Scientist: A tryptophan sits beside a long, partly hydrophobic helix in the site we are looking at, on a bacterial cyclic nucleotide-binding domain-containing protein.

The target sequence is: MVSAKLLKQYAFFKGFTEAELKKFEELTSEQSFKAGYQIWKKGDQSKSLCLLDEGKVVMVRESYLGAHRPPMQVTVDIITKGDVMGWSAVVEPYLYTLGARCIDDTKVITFDAEKLREILNADKALGFKFMHAIAKVIAARLTHTEIILVGERGLSVLTEL

The starting minibinder, 63 residues long, is: DREVVEALIAAIRAYQMFKDPYYASVTGAGGLTDEDLFNQVTEILKLMAKILDRMTDFEVDNQ

Predicted starting complex, target first:
Amino acid sequence: MVSAKLLKQYAFFKGFTEAELKKFEELTSEQSFKAGYQIWKKGDQSKSLCLLDEGKVVMVRESYLGAHRPPMQVTVDIITKGDVMGWSAVVEPYLYTLGARCIDDTKVITFDAEKLREILNADKALGFKFMHAIAKVIAARLTHTEIILVGERGLSVLTEL
Amino acid sequence: DREVVEALIAAIRAYQMFKDPYYASVTGAGGLTDEDLFNQVTEILKLMAKILDRMTDFEVDNQ
């Protein structure tokens, strides 16, 4: 379990009280992964929402290049310390929308998806506050996704000489 | 899909107005319960997730 005081240090929980955060404590656990580990793939059932405590994780999607060409993983976003990943745990249809792959040795705080959904549904005021924080994360991902893909598009143009 | 993103931002801003502490206290939570707010933000999140997924597919496919 991860304490409410520790959770409060993350930007995602800015504005939450310690009493509110105590409701999440028993849903949490810590997990570590080695560099290169694929934490989940696009389309997997979302079993947890994660806070990145240490390391870097890339959010990836396979680029389909045609029927006769193999797909490749394209980096869509880079997740660093303090960032949230796996927010599909609370958004229907509860399927991961991107793959998650560790760049280096990684530590995360996991929130059990089923129990998280139960808490948010049982306390609608807390639920709204949490979902509003999720909306901010998604909006930031929209901005970052455009920036990264534009950068990759620019590199692709340079290589087409 | 700029038009879709702008509509979603406008929807989020409208919900933020209802969540404004001054507005909520003055209206006495007029027509919206905590459950109503939770349900509405949940529907917005589903739309935002679909938009993000479509934009990601489009940009990846055009590399």

How do the two meet?

Colleague: The binder has two helices, and the second lies across the site, running from the target's Lys124 and Phe128 past that tryptophan, Trp87, to Arg61. Every structure here is a computed model, and every outcome is a prediction rather than a measurement.

Scientist: With the start as our working design, what do p.Asp34Gly, p.Leu52Ile, p.Asp57Glu and p.Asn62Asp do together?

Colleague: That variant is predicted to bind worse. In the working design, Leu52 rests against the target's Trp87, Arg141 and Leu142, and Asp57 forms a salt bridge with its Arg61. Glycine and isoleucine may both weaken the second helix, but the variant cannot be placed reliably, so no substitution can be singled out.

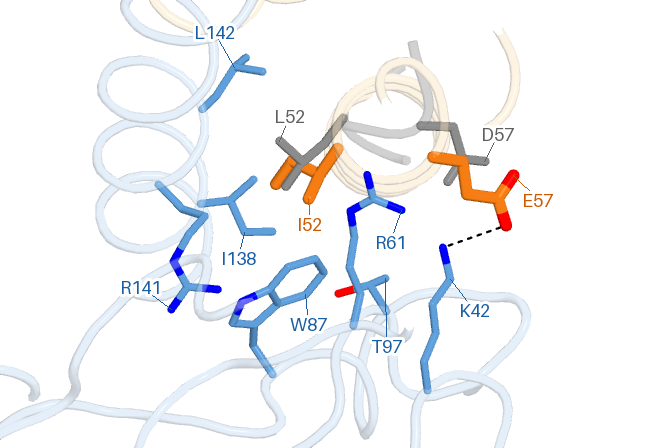
The substitutions p.Leu52Ile and p.Asp57Glu near target Arg61, Trp87 and Leu142, with old side chains gray, new ones orange and target residues blue. These views use one predicted model apiece and draw its polar contacts as dashes; the text goes by what most predictions agree on, which may be fewer bonds.

Scientist: What about p.Lys19Ile, p.Asp34Ser, p.Leu37Lys and p.Glu59Pro?

Colleague: The prediction is about level, so the working design stays. Ser34 keeps the aspartate's contacts with target Lys124 and Ala125. Lys37 lies against target Phe128 as the leucine does, perhaps through its hydrocarbon stem, and Ile19 reaches that ring from the first helix. Gains and losses may cancel.

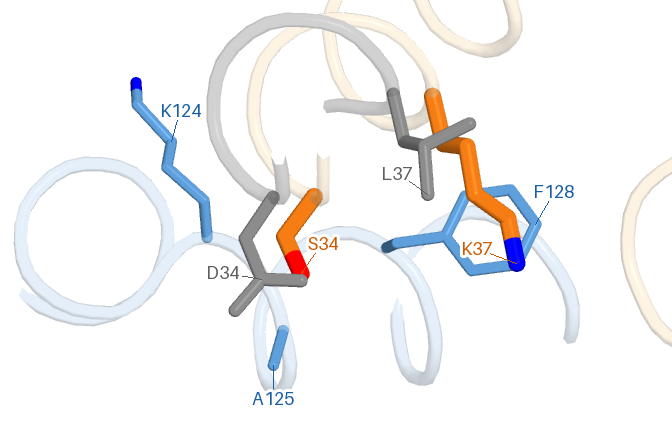
The substitutions p.Asp34Ser and p.Leu37Lys beside target Lys124, Ala125 and Phe128.

Scientist: And p.Asp34Ile, p.Glu35Trp, p.Thr56Trp and p.Glu59Tyr?

Colleague: Together they are expected to reduce affinity. The binder's small Thr56 fits against target Arg61 and Val76, where tryptophan might be too bulky. That is only a guess, with four substitutions and no dependable model of the complex.

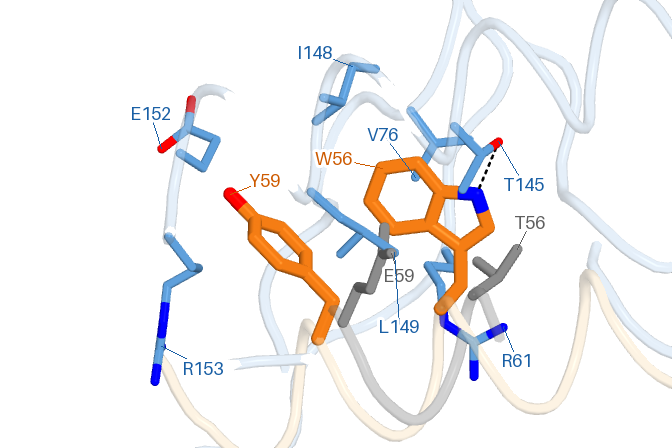
The substitutions p.Thr56Trp and p.Glu59Tyr with target Arg61, Val76 and Thr145.

Scientist: How does p.Val60Leu fare, near the end of the second helix?

Colleague: Predicted binding is essentially unchanged, and valine stays. Valine touches the target's Ser63 and Val74, while leucine touches its Arg61 and Val74. These strands seem to accept either hydrophobic side chain without rewarding the extra carbon.

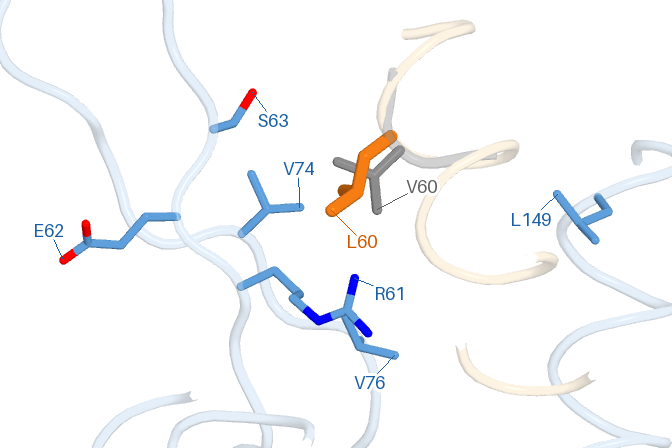
The substitution p.Val60Leu near target Arg61, Ser63 and Val74.

Scientist: What happens with p.Asp53Trp?

Colleague: It comes out about even in the prediction and is not kept. Asp53 has a salt bridge and a backbone hydrogen bond with target Arg61. Tryptophan instead lies against target Lys42, Gly43 and Thr97, and the binder shifts, also losing the salt bridge from its Asp57. The new packing may simply offset the lost charge pairs.

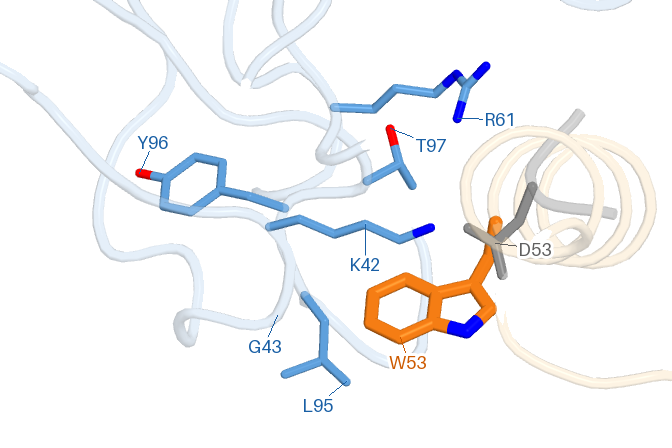
The substitution p.Asp53Trp among target Lys42, Gly43, Arg61 and Thr97.

Scientist: And p.Phe38Val, early in the second helix?

Colleague: It is predicted to bind worse. The binder's phenylalanine spans target Leu120, Asn121, Lys124, Gly127 and Met131. The variant's placement is uncertain, but valine is probably too short to cover a patch that suits a broad aromatic ring.

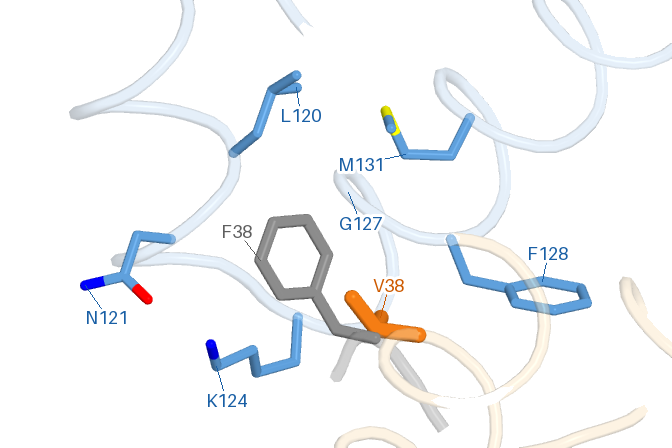
The substitution p.Phe38Val with target Leu120, Lys124, Gly127 and Met131.

Scientist: What does p.Tyr15Lys do in the first helix?

Colleague: It is expected to enhance affinity, and it joins the working design. Tyrosine has no consistent partner, whereas lysine makes a hydrogen bond to target Thr143 and a salt bridge with target Glu146. A flexible, positive side chain apparently lets the first helix use this polar flank of the site.

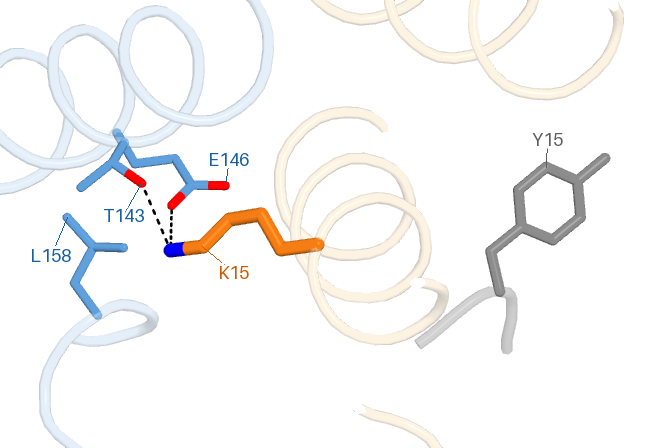
The substitution p.Tyr15Lys beside target Thr143 and Glu146.

Scientist: On that background, how does p.Glu59Asp compare?

Colleague: It comes out behind in the prediction. With Lys15 in place, the binder's Glu59 lies against target Val76 and Ile148 and pairs with target Arg141. Aspartate keeps the charge but is one carbon shorter and less comfortable in a helix. Either could matter, though the variant yields no trustworthy structure.

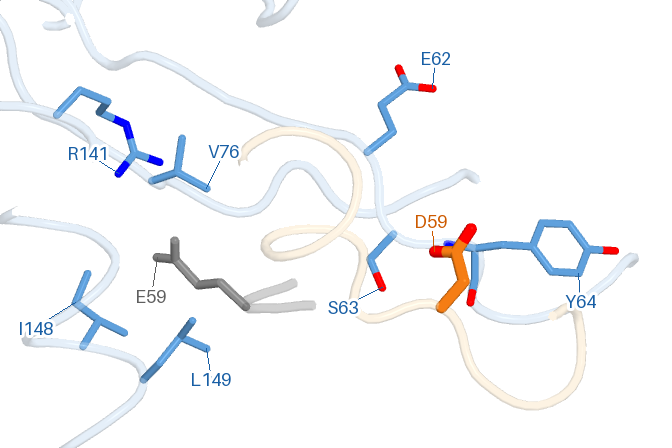
The substitution p.Glu59Asp near target Val76, Arg141 and Ile148.

Scientist: What about p.Leu45Arg, midway along the second helix?

Colleague: That is predicted to bind far worse. Leu45 sits in a hydrophobic patch made by the target's Val91, Met131, Ile134 and Ala135. No clear arrangement emerges for arginine, but burying a charge there would probably cost hydration with little in return.

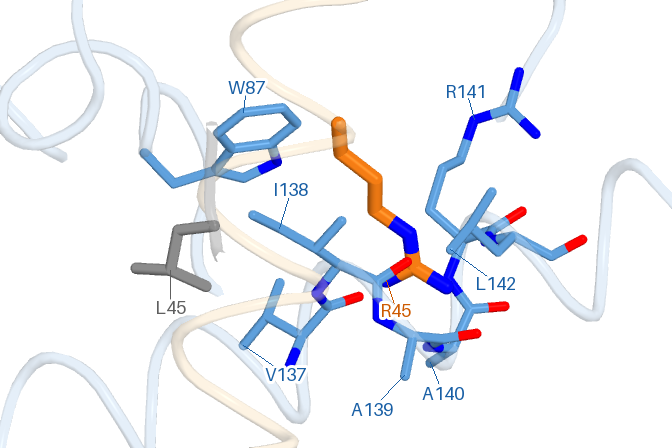
The substitution p.Leu45Arg with target Trp87, Ile138 and Leu142.

Scientist: And p.Leu45Tyr combined with p.Ile12Val, p.Asp34Leu and p.Asp53Asn?

Colleague: The variant falls far behind in the prediction, and its position on the target is unresolved. Tyrosine could force a large ring and a hydroxyl into the same nonpolar patch, while Asn53 lacks the charge for a salt bridge with target Arg61. Their effects cannot be separated from those of the other two.

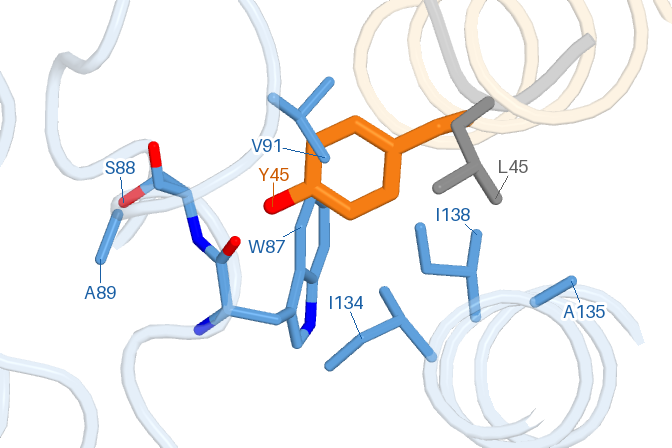
The substitution p.Leu45Tyr among target Trp87, Val91, Ile134 and Ala135.

Scientist: What does p.Leu45Ala do alone?

Colleague: It is expected to reduce affinity sharply. Alanine's methyl group probably cannot replace leucine's packing against target Val91, Met131 and Ile134, which this working design seems to depend on. The modelled complex is too uncertain to confirm that.

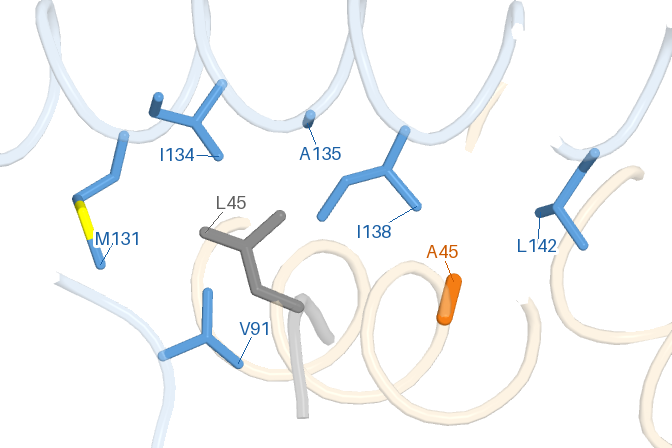
The substitution p.Leu45Ala near target Val91, Met131, Ile134 and Ala135.

Scientist: How about p.Leu8Ile, p.Ile12Leu, p.Glu35Arg and p.Leu45Phe?

Colleague: Predicted binding is far worse, with no reliable geometry to inspect. Phenylalanine is hydrophobic but may be the wrong shape for leucine's place, and Arg35 would put a positive charge beside target Lys124. The first-helix substitutions, both near target Glu146, could also contribute.

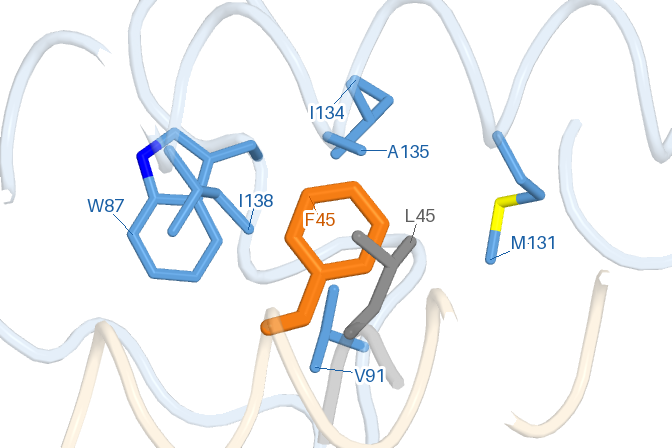
The substitution p.Leu45Phe with target Trp87, Val91, Met131 and Ile138.

Scientist: And p.Ile9Arg, in the first helix?

Colleague: It is predicted to bind far better and is carried forward. Isoleucine makes no lasting contact, but arginine reaches Leu161, the target's last residue. Elsewhere, the binder's Leu8, Tyr22 and Ser25 gain contacts with target Leu149, His132 and Phe128, respectively. No new salt bridge appears, so the benefit may come from the whole first helix settling against the target.

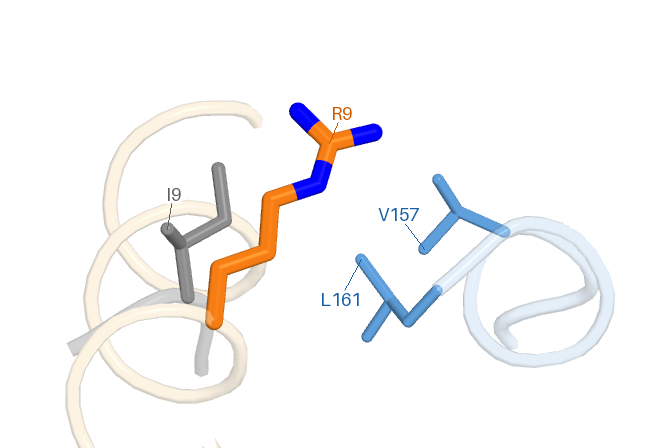
The substitution p.Ile9Arg beside target Val157 and Leu161.

Scientist: What comes of p.Arg2Lys, p.Leu8Ile, p.Phe18Leu and p.Leu45Ala together?

Colleague: They come out ahead in the prediction, and all four enter the working design. Lys2 has no steady partner, Ile8 trades target Glu146 and Leu149 for Val157, and Leu18 keeps target His132, Ala135 and Lys136 but loses Ala139. Ala45 only grazes its patch. Meanwhile, the binder's Val4, Ala11 and Val41 pick up target Leu149, Leu142 and His132, respectively.

The contacts do not fully explain why alanine is now tolerated. Perhaps a better engaged first helix makes Leu45 dispensable, or smaller side chains let the binder sit closer. No single substitution can take the credit.

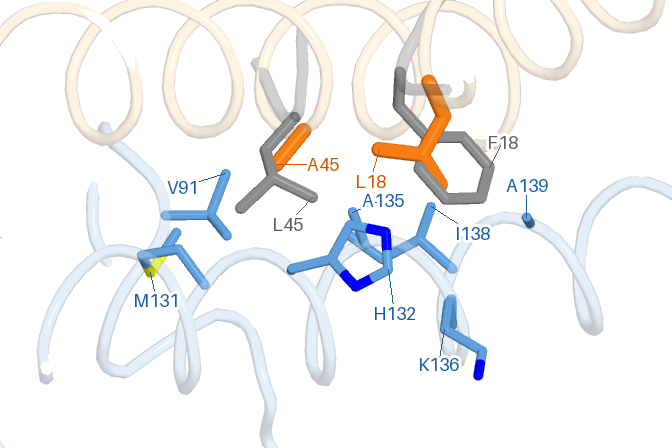
The substitutions p.Phe18Leu and p.Leu45Ala with target Val91, Met131, His132 and Ala135.

Scientist: How does p.Val41Tyr do in the second helix?

Colleague: It is expected to reduce affinity. Tyrosine touches the same target residues as valine: Phe128, Met131 and His132. Although binder Asp34 gains a contact, Val4, Pro21 and Tyr22 in the first helix lose packing, which suggests that the larger ring crowds that helix away.

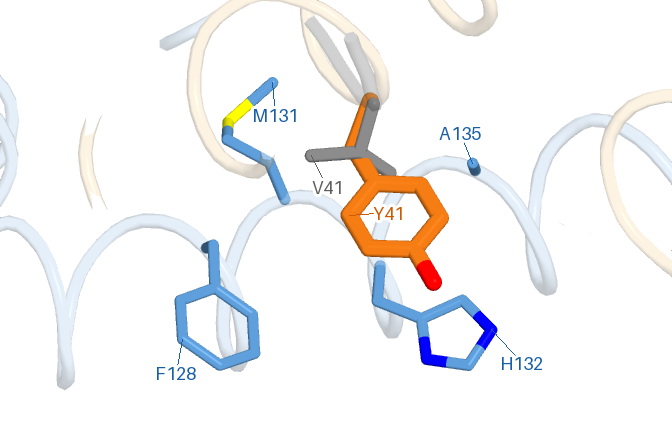
The substitution p.Val41Tyr beside target Phe128, Met131 and His132.

Scientist: And p.Met48Gln, two turns farther along?

Colleague: That variant is predicted to bind far worse. Met48 covers the target's Ala135, Ile138, Ala139 and Leu142, all nonpolar. Glutamine is similar in length, but its amide would probably find no hydrogen-bond partner among those side chains. Where it would actually sit remains unclear.

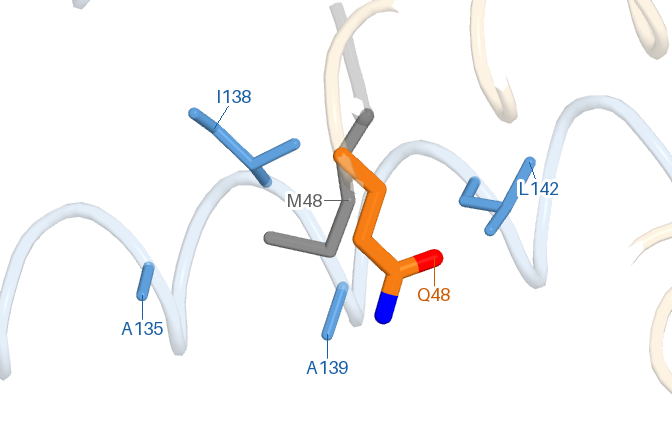
The substitution p.Met48Gln among target Ala135, Ile138, Ala139 and Leu142.

Scientist: What about p.Val4Leu, p.Lys15Leu, p.Glu35Arg and p.Leu52Ile?

Colleague: The prediction puts them far behind and offers no convincing complex. Leu15 cannot make lysine's polar links to target Thr143 and Glu146, and Ile52, branched next to the backbone, may fit poorly against target Trp87. Both Ile52 and Arg35 occur in earlier variants that also fall behind, but neither appears alone.

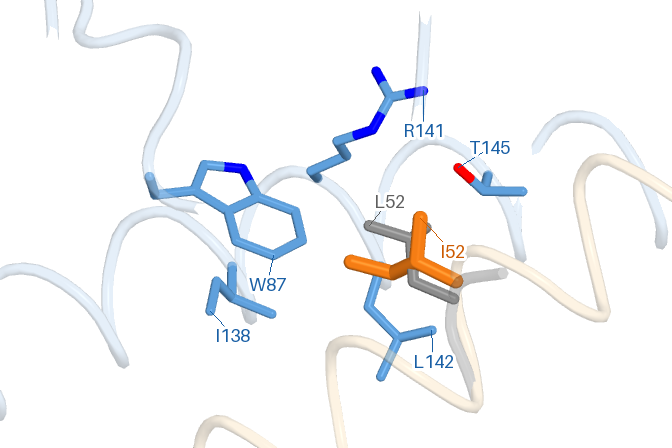
The substitution p.Leu52Ile near target Trp87, Arg141 and Leu142.

Scientist: What does p.Met55Leu do in the second helix?

Colleague: It is predicted to bind worse. Methionine stretches across target Thr145, Glu146 and Leu149, while leucine keeps only Leu149. The binder's Pro21 and Ser25 also lose touch with target Phe128. A longer, unbranched side chain seems to follow this surface better.

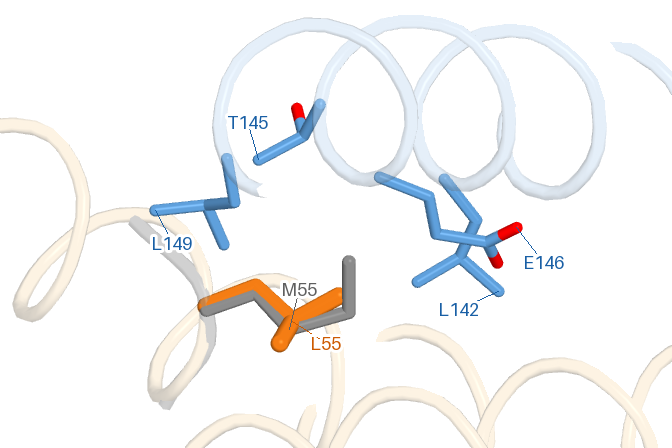
The substitution p.Met55Leu with target Thr145, Glu146 and Leu149.

Scientist: Which design is best overall?

Colleague: It is the one carrying p.Arg2Lys, p.Leu8Ile, p.Ile9Arg, p.Tyr15Lys, p.Phe18Leu and p.Leu45Ala. It is predicted to bind far better than the start, with a confidently modelled interface that uses both helices.

Its sequence is: DKEVVEAIRAAIRAKQMLKDPYYASVTGAGGLTDEDLFNQVTEIAKLMAKILDRMTDFEVDNQ

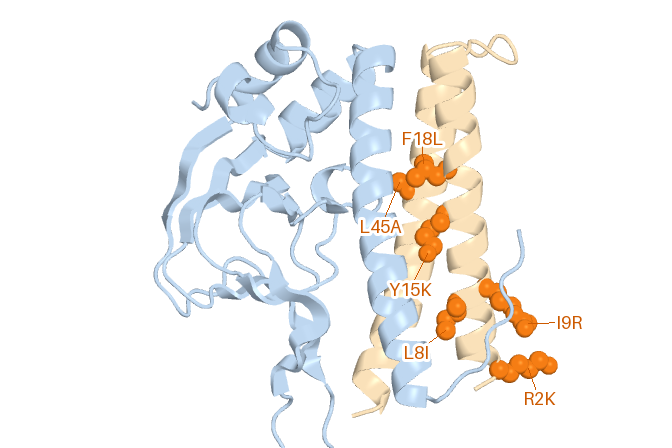
The whole final complex, with the target pale blue, the binder pale orange and side chains that differ from the start as orange spheres.

Scientist: So what does this target want from a binder?

Colleague: The predictions favor a hydrophobic stripe along the binder's second helix. That means a broad ring at position 38 near target Met131, a compact side chain at 41 against target Phe128, and flexible methionines at 48 and 55. Leu52 covers target Trp87, though its role is never isolated. Acidic residues flank the stripe: Asp53 and Asp57 pair with target Arg61, and glutamate is preferred to aspartate at 59. Positions 53 and 60 tolerate some change.

They also favor an engaged first helix, with lysine at 15 facing target Thr143 and Glu146, and arginine at 9. That arginine may act indirectly, since its own contact does not persist in the final model.

They weigh against shrinking position 38, enlarging 41, making 48 polar or shortening 55. At 45, arginine is strongly disfavored, aromatic rings appear only in variants that fall far behind, and alanine is accepted only alongside changes in the first helix, so that position is best judged together with the rest of the interface.